Engineer: The target is a dinitrogenase iron-molybdenum cofactor biosynthesis domain-containing protein from Bacillota: MRIAIPVVSGEVFSPLANAEAFHFYEDDHGKIVREFLEPMEENGTDAAVGLLERYGIDALLCGTIDDTERTAVGMAGIMLFPGYSGKADDAALRFLSGSVVSDPNNHCNACGFKGACSLKDKGGCGGN

The starting nanobody, numbered sequentially like the target, is: EVQLVESGGRLVRTGGSLRLSCAASGRTSSINLGGWFRQAPGKEREVVAAIDLPKGTTWHADFVKGRFTISRDNAKNTVYLQMNSLKPEDTAVYYCAASNNYYVLTSAFDYWGQGTQVTVSS

A model of the two together, with the target as the first chain:
Amino acid sequence: MRIAIPVVSGEVFSPLANAEAFHFYEDDHGKIVREFLEPMEENGTDAAVGLLERYGIDALLCGTIDDTERTAVGMAGIMLFPGYSGKADDAALRFLSGSVVSDPNNHCNACGFKGACSLKDKGGCGGN
Amino acid sequence: EVQLVESGGRLVRTGGSLRLSCAASGRTSSINLGGWFRQAPGKEREVVAAIDLPKGTTWHADFVKGRFTISRDNAKNTVYLQMNSLKPEDTAVYYCAASNNYYVLTSAFDYWGQGTQVTVSS
């Protein structure tokens, strides 16, 4: 599995369009077998997604993500895992261990499943 | 429209095994992401595993890693959860979910099954 993290100074950065670089990790059976930093030469969502596609990224780990970024990443067929913060190396290790992170776009105050405030916009309001 | 129907939930003993199935029907050609979630009484619904349906790439939560395996059968439009070494803590309603996007969190899944009860006795 190939993982990308948008970074500034080695930390998870949002928005991904303005990251200084992407830190890439290649996972093999739960172990990082390769990693490197790829600087962004151009800013913007199209430049970021183009870089991810060039390197065959399977999963993007980020902090927050807006609708435009989410749509562009999704159109590239890249799994998106938001809610990370702090050092990129630590975020990669947490992800590879399977640690669950909070959805930064969680809307607990809309209609949703009773007993938990975790799904408000989709499952509780009748979903598509 | 996409409908998801889970099956296979039942009572099992600690250490037992169980396979859940999620059959998708309707307009399934645009579904890119499959997932299994669970909700125990009084707790938030939590992601158990996710699968990129075109590529077959999987992700498993740490509390099930090495015990549960998400898989797919594209010919049958079916996603599975193989559950081994079951513990009482795994007692929950298990939900299948699917999405047209690739955003791997509860709020982004568009289609949900009705849920299937898994009960693990001590």

Analyst: All structures and outcomes here are computed predictions, not measurements, and real binding may differ.

Engineer: What does Lys55Ile/Ser107Arg do to the binder?

Analyst: It gives a large predicted loss. Binder Lys55 originally hydrogen-bonds to the backbone of target Gly77, and Ser107 to target Asp103. The variant has no reliable placement, so I can only infer that disturbing those bonds matters.

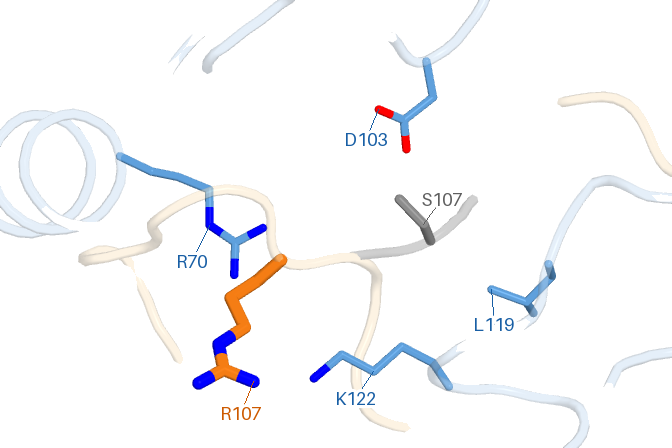
Ser107Arg overlaid on the earlier pose, with the old side chain gray, the new one orange, and target residues including Arg70 and Asp103 blue. In every panel, a dashed line is a polar contact in that particular model; the text counts only contacts that most of the models share.

Engineer: And Asp52Tyr, from the starting design?

Analyst: The modelled interaction gets much weaker. Binder Asp52, in CDR2, rests against target Met79. A bulky ring may not fit there, though the new pose is too uncertain to tell.

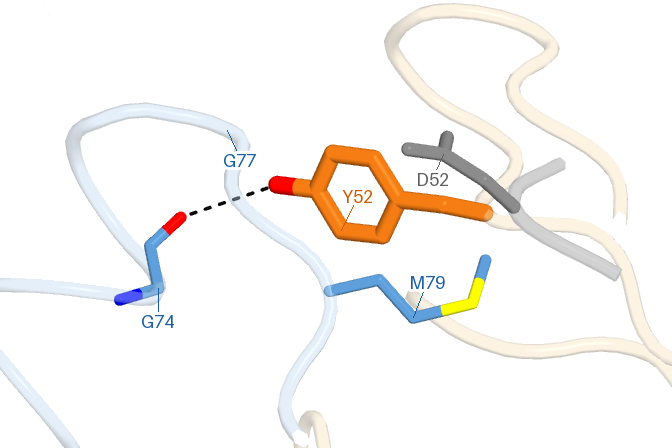
Asp52Tyr beside target Gly74, Gly77 and Met79.

Engineer: How about Tyr103Lys/Thr106Ile/Asp110Leu in CDR3?

Analyst: Another large predicted loss, with no dependable pose. Binder Tyr103 lies against target Ile65, Arg70, Leu80 and Pro82 and hydrogen-bonds to target Asp103. Lysine may suit that greasy, arginine-flanked patch poorly. The other two positions have no stable target contacts beforehand, but could still contribute.

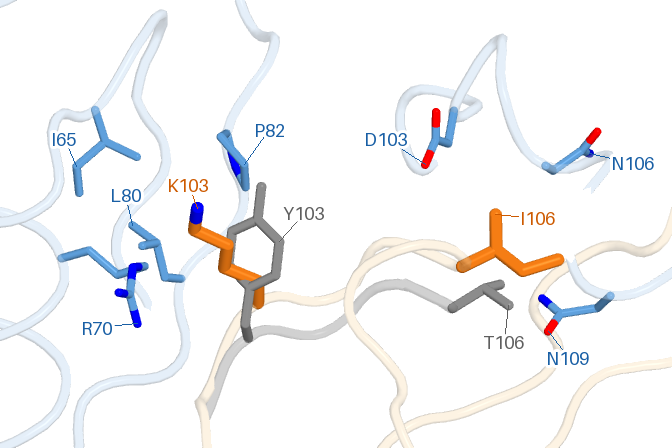
Tyr103Lys/Thr106Ile near target Ile65, Arg70, Leu80 and Pro82.

Engineer: What comes of Lys55Arg/Tyr102Thr/Ser107Gly?

Analyst: A far weaker modelled interaction, and an uncertain placement. Besides altering both hydrogen-bonding side chains at 55 and 107, it shrinks binder Tyr102, which covers target Gly74, Gly77, Ile78 and Met79. The effects cannot be separated.

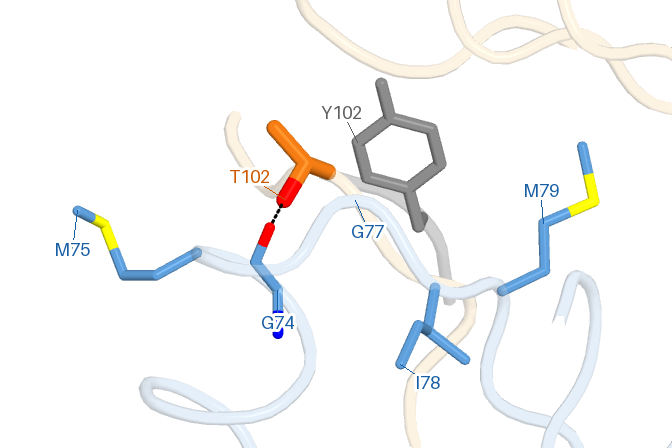
Tyr102Thr with target Gly74, Gly77, Ile78 and Met79.

Engineer: And Lys55Tyr alone?

Analyst: The predicted loss is large. No trustworthy pose emerges, but a rigid, neutral ring probably cannot replace the flexible, charged lysine that reaches the backbone of target Gly77.

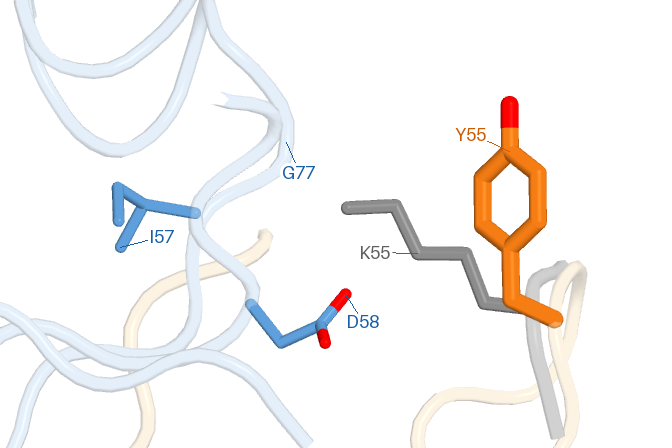
Lys55Tyr overlaid on the earlier pose, near target Ile57, Asp58 and Gly77.

Engineer: What about Tyr102Thr/Ser107Gly?

Analyst: Again the modelled interaction gets much weaker, even with Lys55 intact. Losing the ring's packing or the serine's bond to target Asp103 could explain it, but the new contacts are unresolved. The starting sequence remains the best design so far.

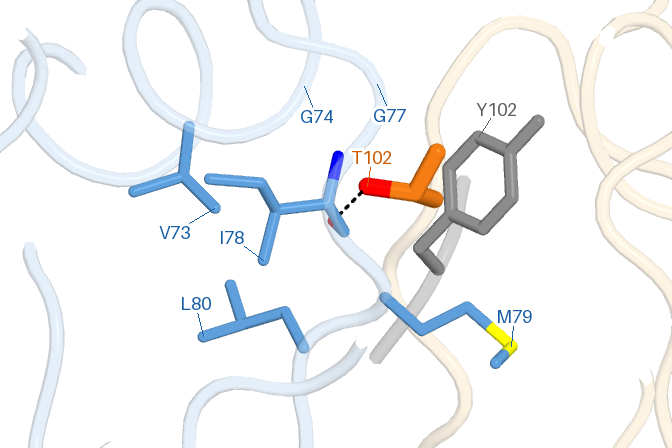
Tyr102Thr beside target Gly74, Ile78, Met79 and Leu80.

Engineer: How does Pro54Arg in CDR2 fare?

Analyst: It brings a predicted gain and becomes the best design so far. Neither residue touches the target steadily, but the pose shifts and binder Lys55 gains a hydrogen bond to the backbone of target Ile57. Removing proline may let the loop settle differently.

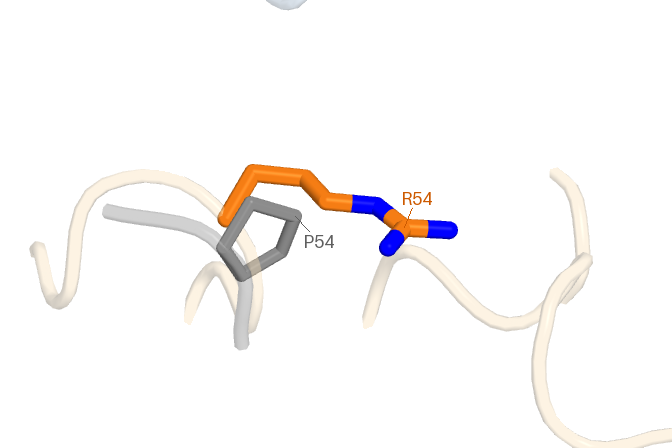
Pro54Arg, with no target residue near enough to draw.

Engineer: Keeping Arg54, what does Tyr102Val/Tyr103Phe/Ser107Ile do?

Analyst: It causes a large predicted loss, without a credible pose. Both tyrosines pack around target residues 70 to 82, and isoleucine lacks the hydroxyl that binder Ser107 offers target Asp103. Any of the replacements could be responsible.

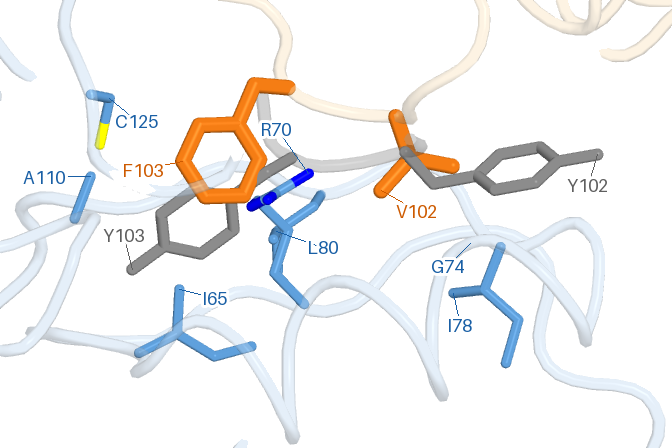
Tyr102Val/Tyr103Phe near target Ile65, Arg70, Gly74 and Leu80.

Engineer: And Asn32Leu/Tyr102Thr/Tyr103Val?

Analyst: The modelled interaction gets stronger, so all three carry forward. In a shifted pose, CDR1's Leu32 meets target Gly74 and Met75, where asparagine had no lasting contact. Binder Thr102 covers less surface than tyrosine, but keeps the backbone bond with target Leu80 and adds a hydrogen bond to Ile78's backbone. Binder Val103 still touches target Arg70, Leu80 and Pro82, though not Ile65. Some CDR2 packing goes, including Asp52 against target Met79.

No single replacement earns the credit. Still, Thr102 is tolerated here, so its earlier losses may reflect Ser107Gly or different neighbours.

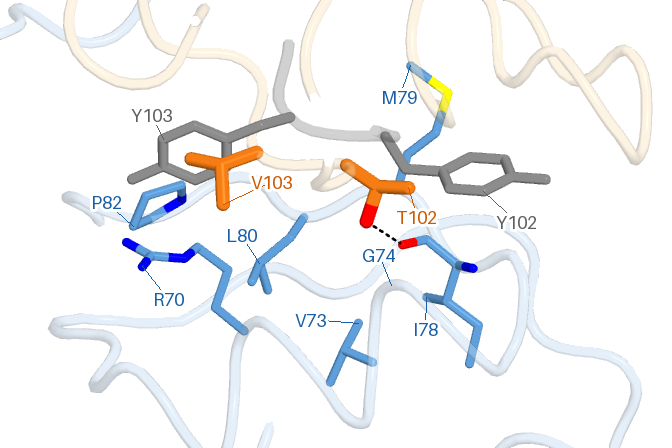
Tyr102Thr/Tyr103Val with target Arg70, Gly74, Ile78, Leu80 and Pro82.

Engineer: From there, what about Asp52Thr/Thr102Val/Val104Trp?

Analyst: That is a large predicted loss, with no reliable placement. Binder Asp52 now lies against target Gly77. Valine removes Thr102's hydroxyl, and tryptophan may crowd the spot where binder Val104 touches target Phe81 and pairs with Leu80's backbone.

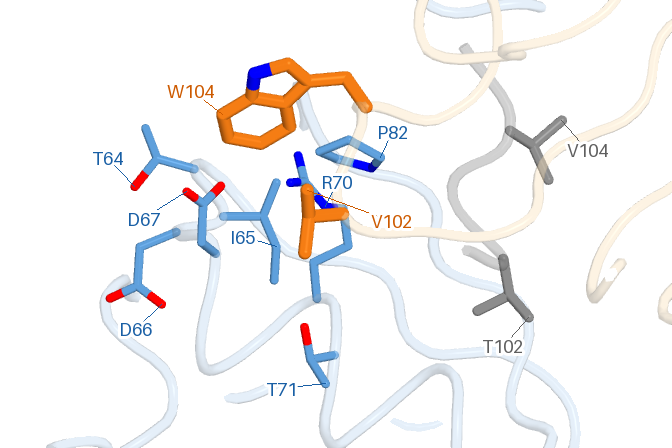
Thr102Val/Val104Trp overlaid on the earlier pose, near target Ile65, Arg70 and Pro82.

Engineer: What happens with Arg54Thr/Val103Phe/Leu105Val?

Analyst: The modelled interaction weakens sharply. Binder Thr54 loses arginine's bonds to the backbone of target Gly74 and Met75. Phe103 reaches target Ile65, but the shorter Val105 loses target Asp103 while keeping Pro82. As the pose shifts, binder Lys55 and Lys65 lose their bonds to target Gly77 and Leu96, respectively.

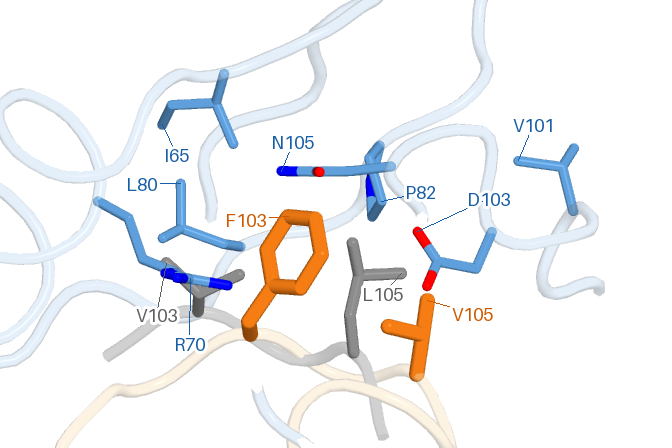
Val103Phe/Leu105Val beside target Ile65, Arg70, Pro82 and Asp103.

Engineer: And Leu32Pro/Arg54His/Ser107Asp?

Analyst: A predicted loss. Binder positions 32 and 54 let go of the target helix at Gly74 and Met75. Asp107 gives up serine's bonds to target Asp103, plausibly through charge repulsion, and only grazes residues further along the chain. Binder Leu105 also leaves that aspartate.

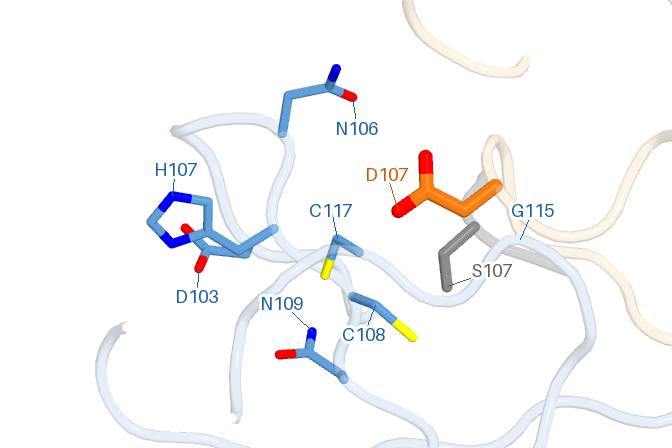
Ser107Asp near target Asp103, His107 and Cys108.

Engineer: How about Lys55Ile/Trp59Leu?

Analyst: The modelled interaction becomes far weaker. In the best design so far, Lys55 bonds to the backbone of target Ile57 and Gly77 and forms a salt bridge with Asp58. Isoleucine can do neither and merely brushes target Gly74. The binder sits differently, with Leu59 keeping tryptophan's target partners Phe81 and Phe95, losing Val100 and reaching toward Met1 and Asp58.

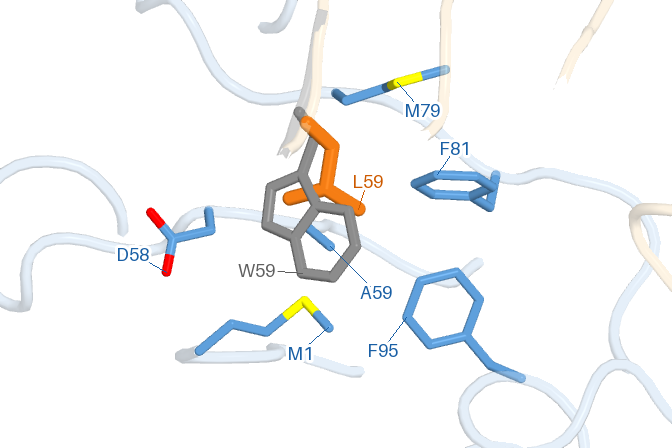
Trp59Leu, with the old binder overlaid on the new pose, near target Met79, Phe81 and Phe95.

Engineer: What does Asp52Ala/Ala108Glu do?

Analyst: It yields a predicted gain, making this the best design so far. Binder Ala52 sits against target Met79 instead of Gly77. Glu108 forms a salt bridge with target Arg70, where alanine had no steady contact. The pose shifts, bringing binder Val103 onto target Ile65 and costing Lys55 its bond to target Gly77. Both the nonpolar packing and the charge pairing could help.

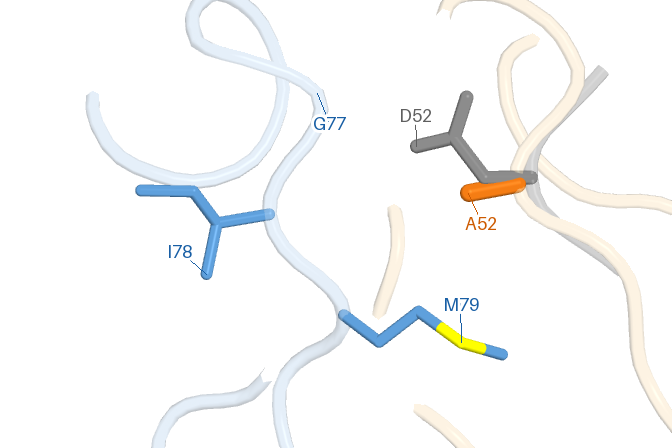
Asp52Ala beside target Gly77, Ile78 and Met79.

Engineer: And Arg54Ala on that design?

Analyst: The modelled interaction is essentially unchanged, so Arg54 stays. Alanine loses the packing and backbone hydrogen bond with target Met75, which therefore seem dispensable here. The earlier gain may owe more to removing proline than to adding arginine.

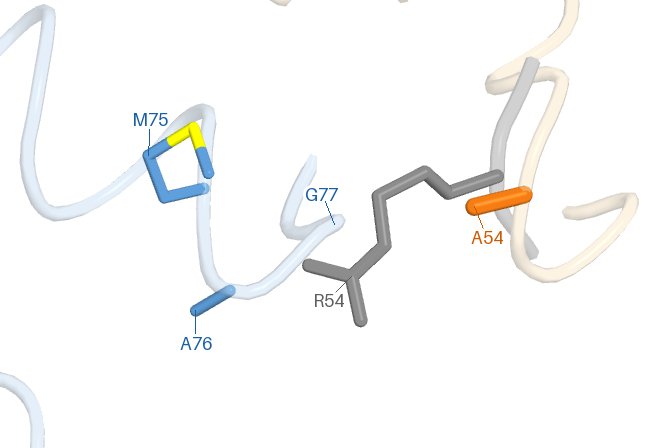
Arg54Ala near target Met75, Ala76 and Gly77.

Engineer: Which design is best overall?

Analyst: Asn32Leu/Asp52Ala/Pro54Arg/Tyr102Thr/Tyr103Val/Ala108Glu, a large predicted gain over the start, with a confidently modelled interface: EVQLVESGGRLVRTGGSLRLSCAASGRTSSILLGGWFRQAPGKEREVVAAIALRKGTTWHADFVKGRFTISRDNAKNTVYLQMNSLKPEDTAVYYCAASNNTVVLTSEFDYWGQGTQVTVSS

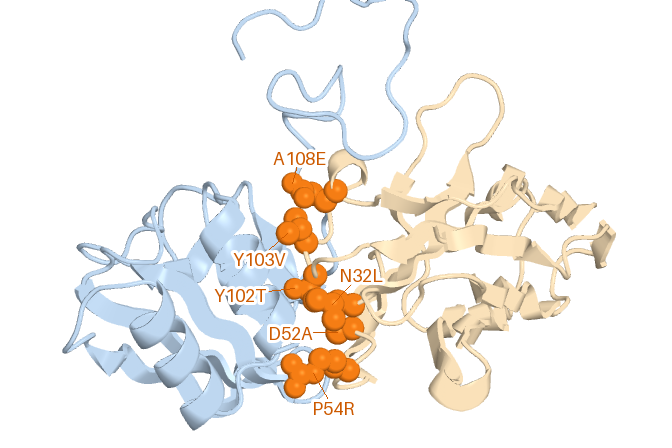
The final complex, with the target pale blue, the binder pale orange and the changed side chains as orange spheres.

Engineer: What does this target want from a binder?

Analyst: The predictions favor a CDR3 whose backbone pairs with target Leu80 through positions 102 and 104, with compact Thr102, Val103 and Val104 along that strand. Binder Leu105 and the small, polar Ser107 meet target Asp103, and an acid at 108 complements target Arg70. In CDR2, they favor a small residue at 52, lysine at 55 for target Asp58 and the nearby backbone, and tryptophan at 59 over target Phe81 and Phe95. Nonpolar Leu32 meets the target helix, framework Val47, Asp62 and Lys65 hold target residues 96 to 100, and position 54 accepts arginine or alanine.

They disfavor tyrosine at 52 or 55, and probably proline at 54. Every variant replacing Lys55 or Ser107 shows a predicted loss, though Ser107 only changes alongside other residues, so its role is less certain.